Biochemist: Which surface does this minibinder cover? The target is a lipid/polyisoprenoid-binding YceI-like domain-containing protein from Leptospira.

Target sequence: MKHFNQLVLSFLIFFTSQSYASEILKKEITFLAIHPMKEVHGVCKEIQVDSPQIQTSGTVYKLNSPFTIKIPILKIHSGDENRDSHIMEILGYPDIPEIIVVVESAESVGETYLIRGKLSIHGFTRDFQSSGKVEPNGVGQIRIFGKVNIQFSDFNLERPSLLFIKTKEEIEIGYDFLIKI

Starting binder, 67 residues: MSEEDKALVEELVDKADEFFYGNDPNADSPEILKERRASRKFLRPMISKPTTSEIKNGLYWITFFLN

Computed backbone of the complex, before any changes:
Amino acid sequence: MKHFNQLVLSFLIFFTSQSYASEILKKEITFLAIHPMKEVHGVCKEIQVDSPQIQTSGTVYKLNSPFTIKIPILKIHSGDENRDSHIMEILGYPDIPEIIVVVESAESVGETYLIRGKLSIHGFTRDFQSSGKVEPNGVGQIRIFGKVNIQFSDFNLERPSLLFIKTKEEIEIGYDFLIKI
Amino acid sequence: MSEEDKALVEELVDKADEFFYGNDPNADSPEILKERRASRKFLRPMISKPTTSEIKNGLYWITFFLN
């Protein structure tokens, strides 16, 4: 009886979590700025992402240490070269060449993950959080996606105007990553 | 209003027309041309009220929304 229970307990202990350096297979950051008369979309795919250390425990994923994402402002595309130049000026390029994201934690909360960190835009640093989704994507791959809302004024960003009417204060930032673990 | 200011106002009116109708395949139809003329007549006095600096800033930012 005692030997059987200790064997079962020892067997259960060896089903421990795994922590591995990941490989980034796909990466995309989007933004949406809304004017009453037009939605403006931007995208950046040429993103520098430090490989996150992701711990698995059954079906749950955990971030073992903070990691950094760098978004080169020169690589943000909106579908029009003139608009891209305006975006670069709003963001402070070339004095500020990139947006910096430090992801500090990602914790399972129900069916989503609470992602927290620091967002540095235009020389200002702010806390951010997002309820993101982390889903299996075939063998050894996960998809991480979600949204973050920010305000132009939080980063002292100039709001574009159309016929003297400014965009809404809110900017919706989308993220979509495919990672091999 | 100076001749320079009048030229800037007309340029902004032209850019606004491009914003509203630049991608409309029917932009040259009789009905739409009438609408475009009416829109210019309405918009021109609204744009002429700001200072020269405000008109120039409007011209700068409207290109953010084109295309």

Structural biologist: It covers the target's helical stretch from N82 to I90, a patch from H35 to V40, and a loop carrying the hydrophobic P160, L162, L163 and F164. The binder's third helix supplies most of the contacts, helped by its first. All the structures and outcomes I describe are computed, not measured. Each candidate is compared with the parent, meaning the best design so far.

Biochemist: What happens with W61V and F64R together in the binder's third helix?

Structural biologist: W61 lies against the target's I90, E158 and P160, while F64 sits among V40, R83, H86, I87 and P160. Predicted affinity decreases, and the candidate has no reliable placement on the target. Losing both aromatic rings probably costs hydrophobic contact, though I can't divide the blame between the swaps.

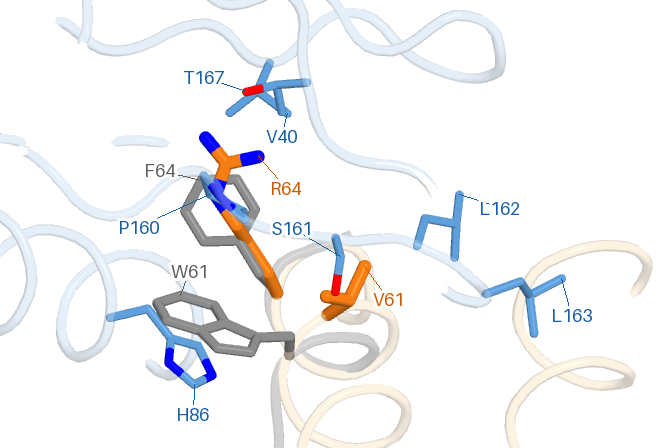
W61V and F64R overlaid on the parent's pose near target V40, H86 and P160, with old side chains gray, new ones orange and target residues blue. Each close-up shows one of several predicted models, with close polar atoms joined by dashes; only those that persist from model to model count as bonds in the text.

Biochemist: What about T63S, in the same helix?

Structural biologist: T63 hydrogen-bonds to the target's N82 and H86. The predicted effect is negative, with no dependable bound structure to inspect. Serine keeps the hydroxyl, so perhaps threonine's methyl helps orient it.

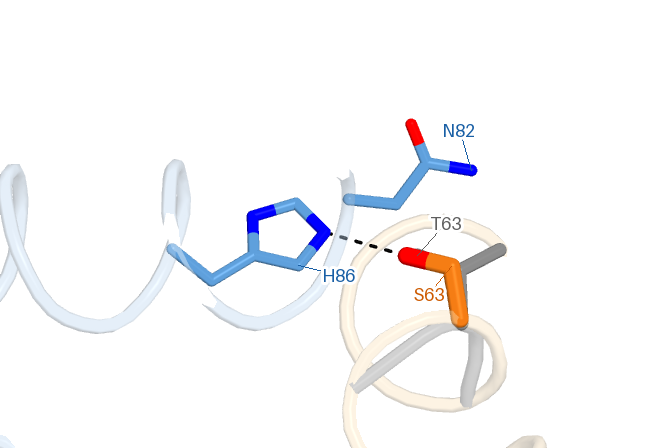
T63S beside target N82 and H86.

Biochemist: And F64H alone?

Structural biologist: That phenylalanine fills the space between the target's helix, V40 and P160, and its backbone hydrogen-bonds to R83. This candidate is predicted to bind worse. Its contacts are uncertain, but a smaller, more polar ring probably suits those largely nonpolar surroundings less well.

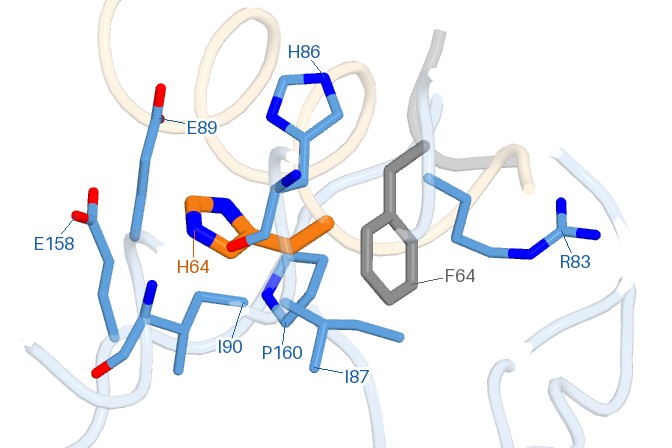
F64H overlaid on the parent's pose, with target R83, H86, I87 and P160.

Biochemist: Moving to the first helix, what does F19R do?

Structural biologist: F19 touches the target's M37, K38 and L162. Predicted binding is reduced, and no clear docking emerges. Arginine may be a poor partner for methionine and leucine, and it would bring a positive charge near the lysine.

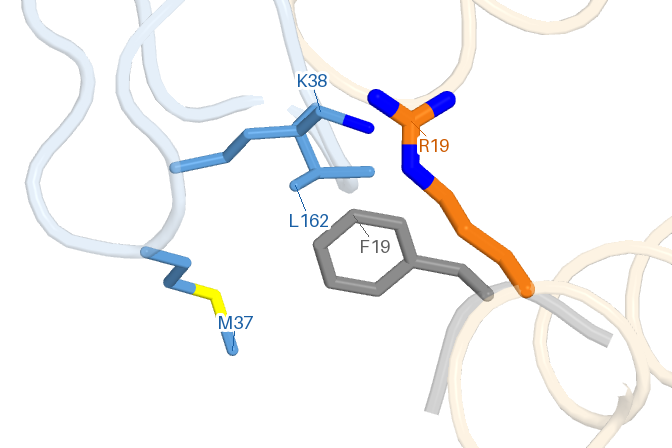
F19R on the parent's pose, near target M37, K38 and L162.

Biochemist: How does F65M fare?

Structural biologist: F65, at the end of the third helix, reaches the target's H35, K38 and V40 as well as P160, S161, L162 and T167. Its backbone also hydrogen-bonds to K38. The swap is expected to hurt. I can't place the methionine reliably, but a flexible chain may bridge these two patches less well than a broad ring.

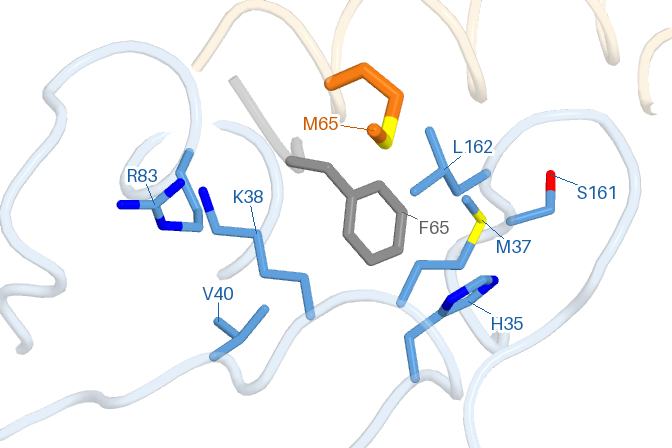
F65M on the parent's pose, among target H35, K38, V40 and L162.

Biochemist: What if position 19 gets a tyrosine, F19Y?

Structural biologist: That adds a hydroxyl to the ring lying against target M37, K38 and L162. Predicted affinity decreases, and the binding geometry is unresolved. Taken with the arginine result, this suggests that the site dislikes added polarity.

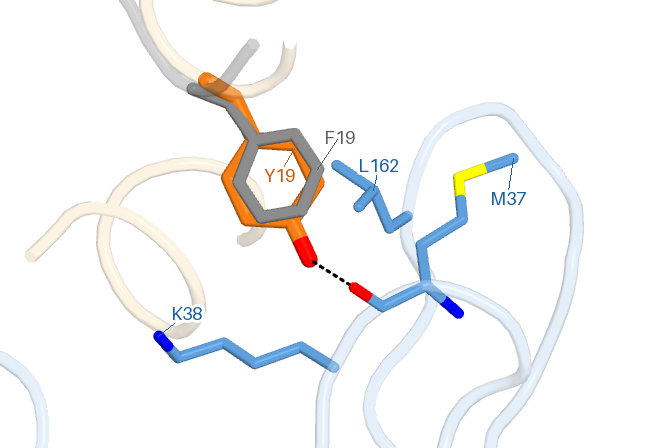
F19Y beside target M37, K38 and L162.

Biochemist: And I62R combined with F65T?

Structural biologist: Both third-helix residues touch the target's L162, and F65 also spans across to H35 and V40. The pair is predicted to bind worse, without a trustworthy arrangement on the target. Putting a charge and a small polar group against a hydrophobic surface is a plausible cause, though neither swap is tested alone.

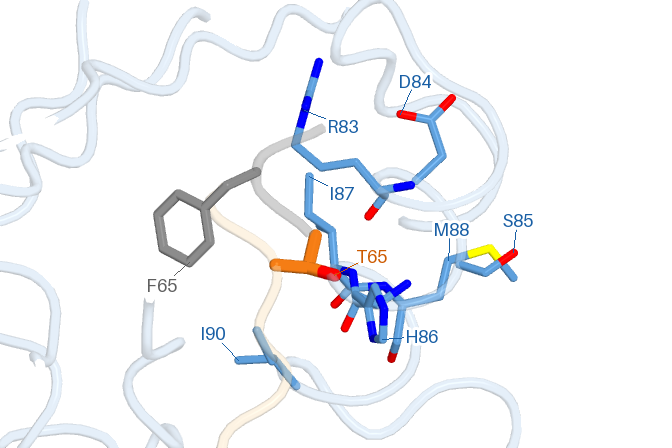
F65T overlaid on the parent's pose, with target R83, H86, I87 and I90.

Biochemist: What does D28F do?

Structural biologist: D28 sits in a binder loop and makes no consistent contact with the target. The predicted effect is negative, and the complex becomes uncertain. The contacts don't explain this, although aspartate might support the loop's shape. The starting design is still the parent.

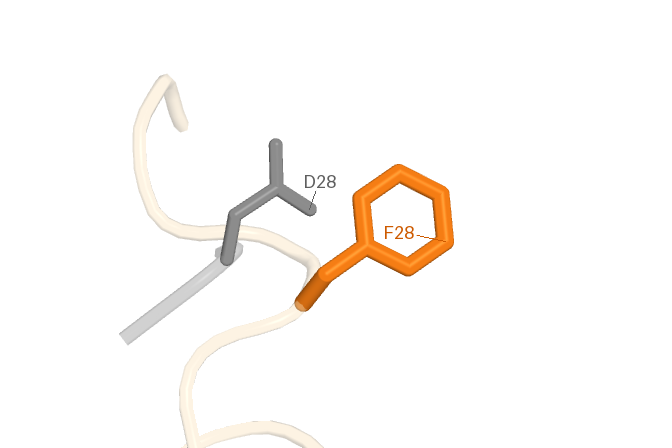
D28F on the parent's pose, with no target residue close enough to draw.

Biochemist: What about A16V?

Structural biologist: A16, in the first helix, rests against the target's L163. Predicted affinity increases, so this candidate becomes the parent. Valine still meets L163. Elsewhere, binder T63 now nestles against target N82, while binder I62 loses touch with L162. The extra bulk may shift how the binder sits.

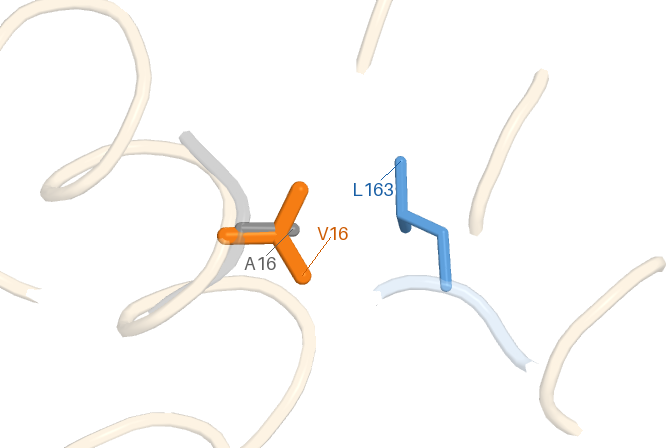
A16V next to target L163.

Biochemist: On that parent, what happens with P50K and T63D?

Structural biologist: P50, in a binder loop, touches the target's F164. T63 lies against N82 and hydrogen-bonds to H86. Predicted binding is greatly improved, and both swaps carry forward. K50 keeps the F164 contact, whereas D63 only grazes the target's D80, N82, R83 and H86. The binder's L12 and M46 now also reach F164, and I62 regains L162. Better enclosure of F164 could account for the gain, but I can't credit either swap separately.

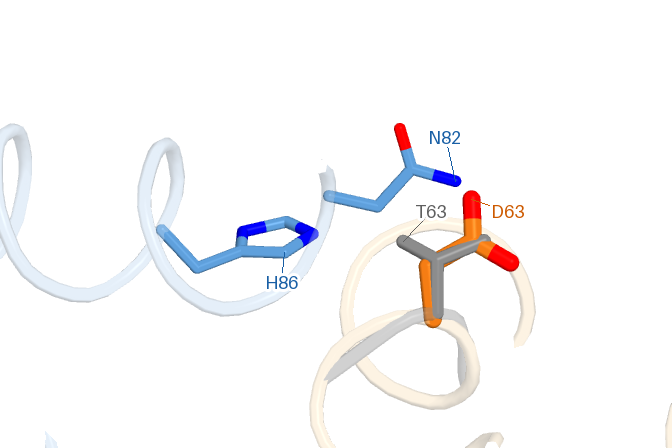
T63D beside target N82 and H86.

Biochemist: And the neighboring swap, T51P?

Structural biologist: T51 is a loop residue with no lasting target contact. Predicted binding is essentially unchanged, so the parent stays. Proline doesn't engage the target either, which probably explains the indifference.

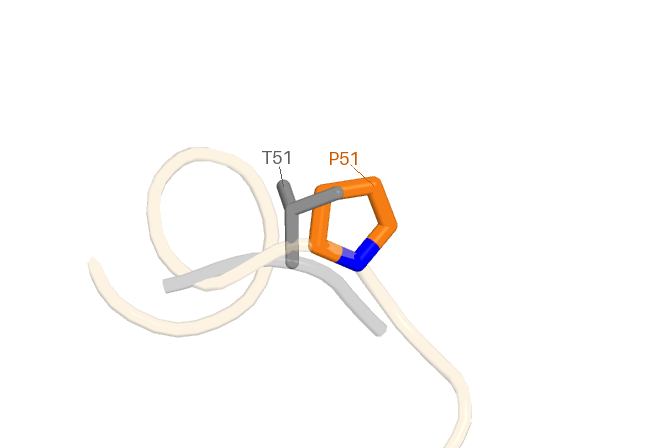
T51P, with no target residue near enough to show.

Biochemist: How about F64D?

Structural biologist: It replaces the ring lodged among target V40, R83, H86, I87 and P160. Predicted affinity decreases sharply, and no credible bound arrangement remains. Aspartate probably leaves a cavity and is costly to bury, even near R83. Like histidine and arginine, it can't offer phenylalanine's nonpolar face.

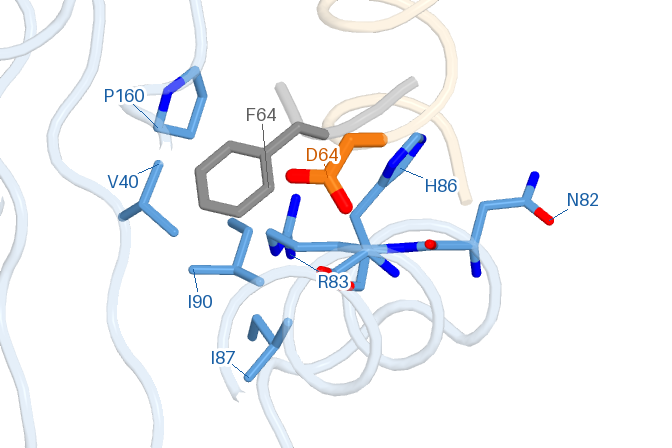
F64D on the parent's pose, among target V40, R83, H86, I87 and P160.

Biochemist: What about V16A, which restores the starting residue?

Structural biologist: V16 contacts the target's L163. The reversal is expected to help, and this candidate becomes the parent. Alanine keeps that contact, and binder L12 now touches L163 too. Since valine is favored before P50K and T63D and alanine after, the preferred size seems to depend on context. Here the smaller residue may leave room for L12.

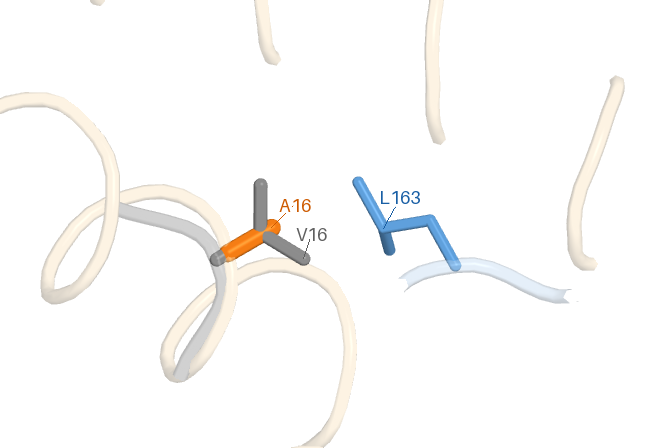
V16A next to target L163.

Biochemist: What does T51S do?

Structural biologist: That loop threonine still has no regular partner on the target. The predicted effect is about neutral, and the swap isn't kept. Serine gains no partner either, consistent with a position outside the interface.

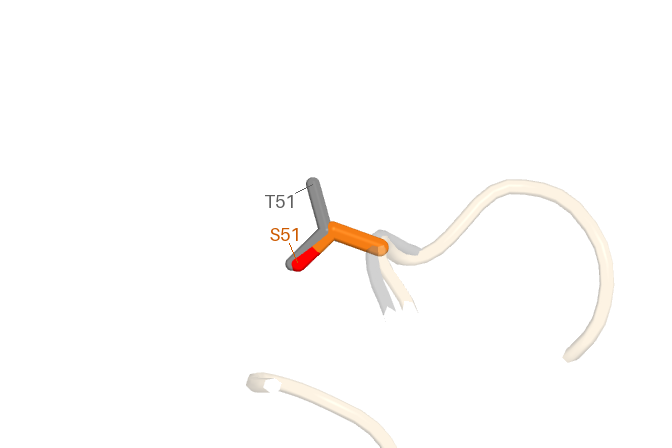
T51S, with no target residue within drawing range.

Biochemist: And F65A with N67L?

Structural biologist: F65 links the target's H35, K38 and V40 to the loop around L162. N67, the binder's last residue, touches and hydrogen-bonds to target D80. This candidate is predicted to bind far worse, and its contacts can't be assigned with confidence. Alanine removes the bridging ring and leucine's side chain can't hydrogen-bond, so either or both may be responsible.

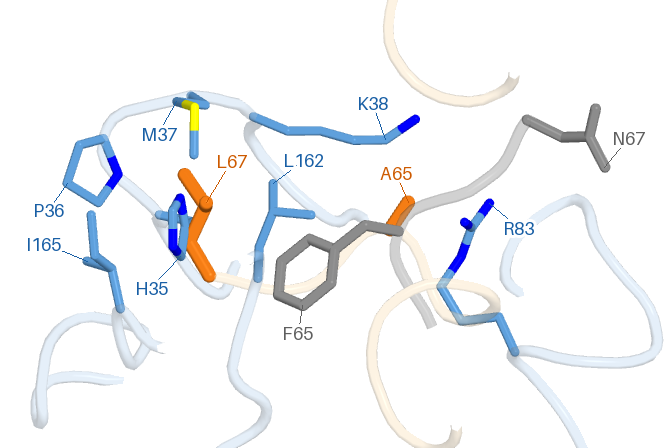
F65A and N67L on the parent's pose, with target H35, K38, R83 and L162.

Biochemist: What happens with W61M?

Structural biologist: In this parent, W61 covers the target's I90, E158, P160 and S161. Predicted binding is reduced. Methionine retains only E158 and P160. Binder F64 also loses target H86, although binder Y60 settles against E89. Tryptophan's width probably lets it reach the target's helix and loop at once.

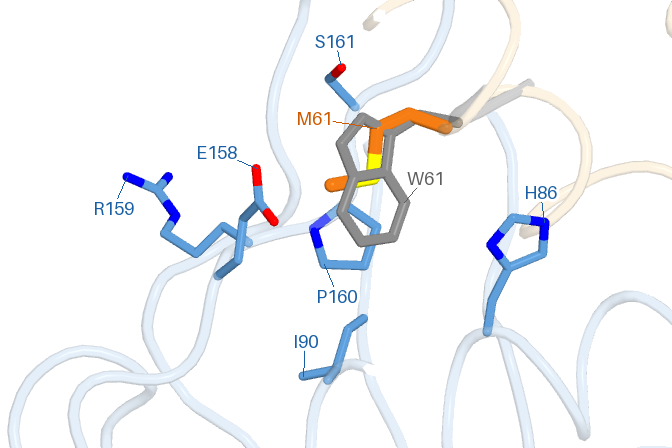
W61M near target I90, E158, P160 and S161.

Biochemist: Which design comes out best overall?

Structural biologist: The one carrying P50K and T63D, with alanine back at position 16. It is predicted to bind far better than the start, and its interface is modelled with confidence.

Final binder: MSEEDKALVEELVDKADEFFYGNDPNADSPEILKERRASRKFLRPMISKKTTSEIKNGLYWIDFFLN

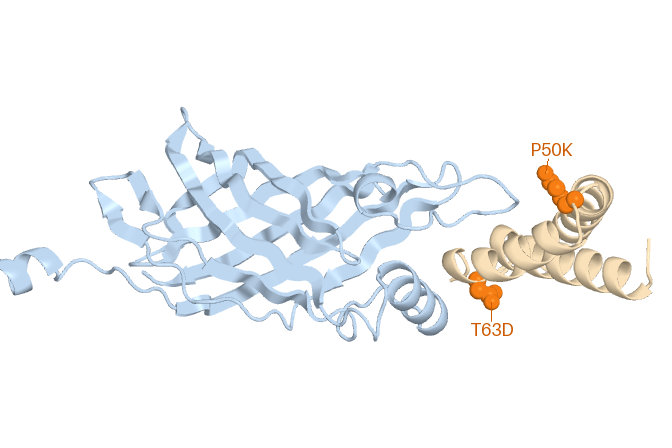
The whole final complex, with the target pale blue, the binder pale orange and the changed side chains, K50 and D63, as orange spheres.

Biochemist: So what does this target want from a binder?

Structural biologist: The predictions favor large aromatic side chains at the core: W61 and F64 between the target's helix and P160, F65 between V40 and the hydrophobic loop, and F19 against M37 and L162. They also favor K50 and D63 as a pair, in a design where binder L12, M46 and K50 gather around target F164. Position 16 suits a small nonpolar residue against L163, with alanine preferred alongside that pair.

The modelled interface also keeps binder F20 against target M37 and L163, and hydrogen bonds from binder Y60 to H86 and E89 and from binder N67 to D80, though no swap isolates their value. Position 51 tolerates proline or serine. The predictions argue against shrinking the core aromatics or making them polar or charged, even by one hydroxyl at position 19, and against phenylalanine in place of the binder's loop residue D28.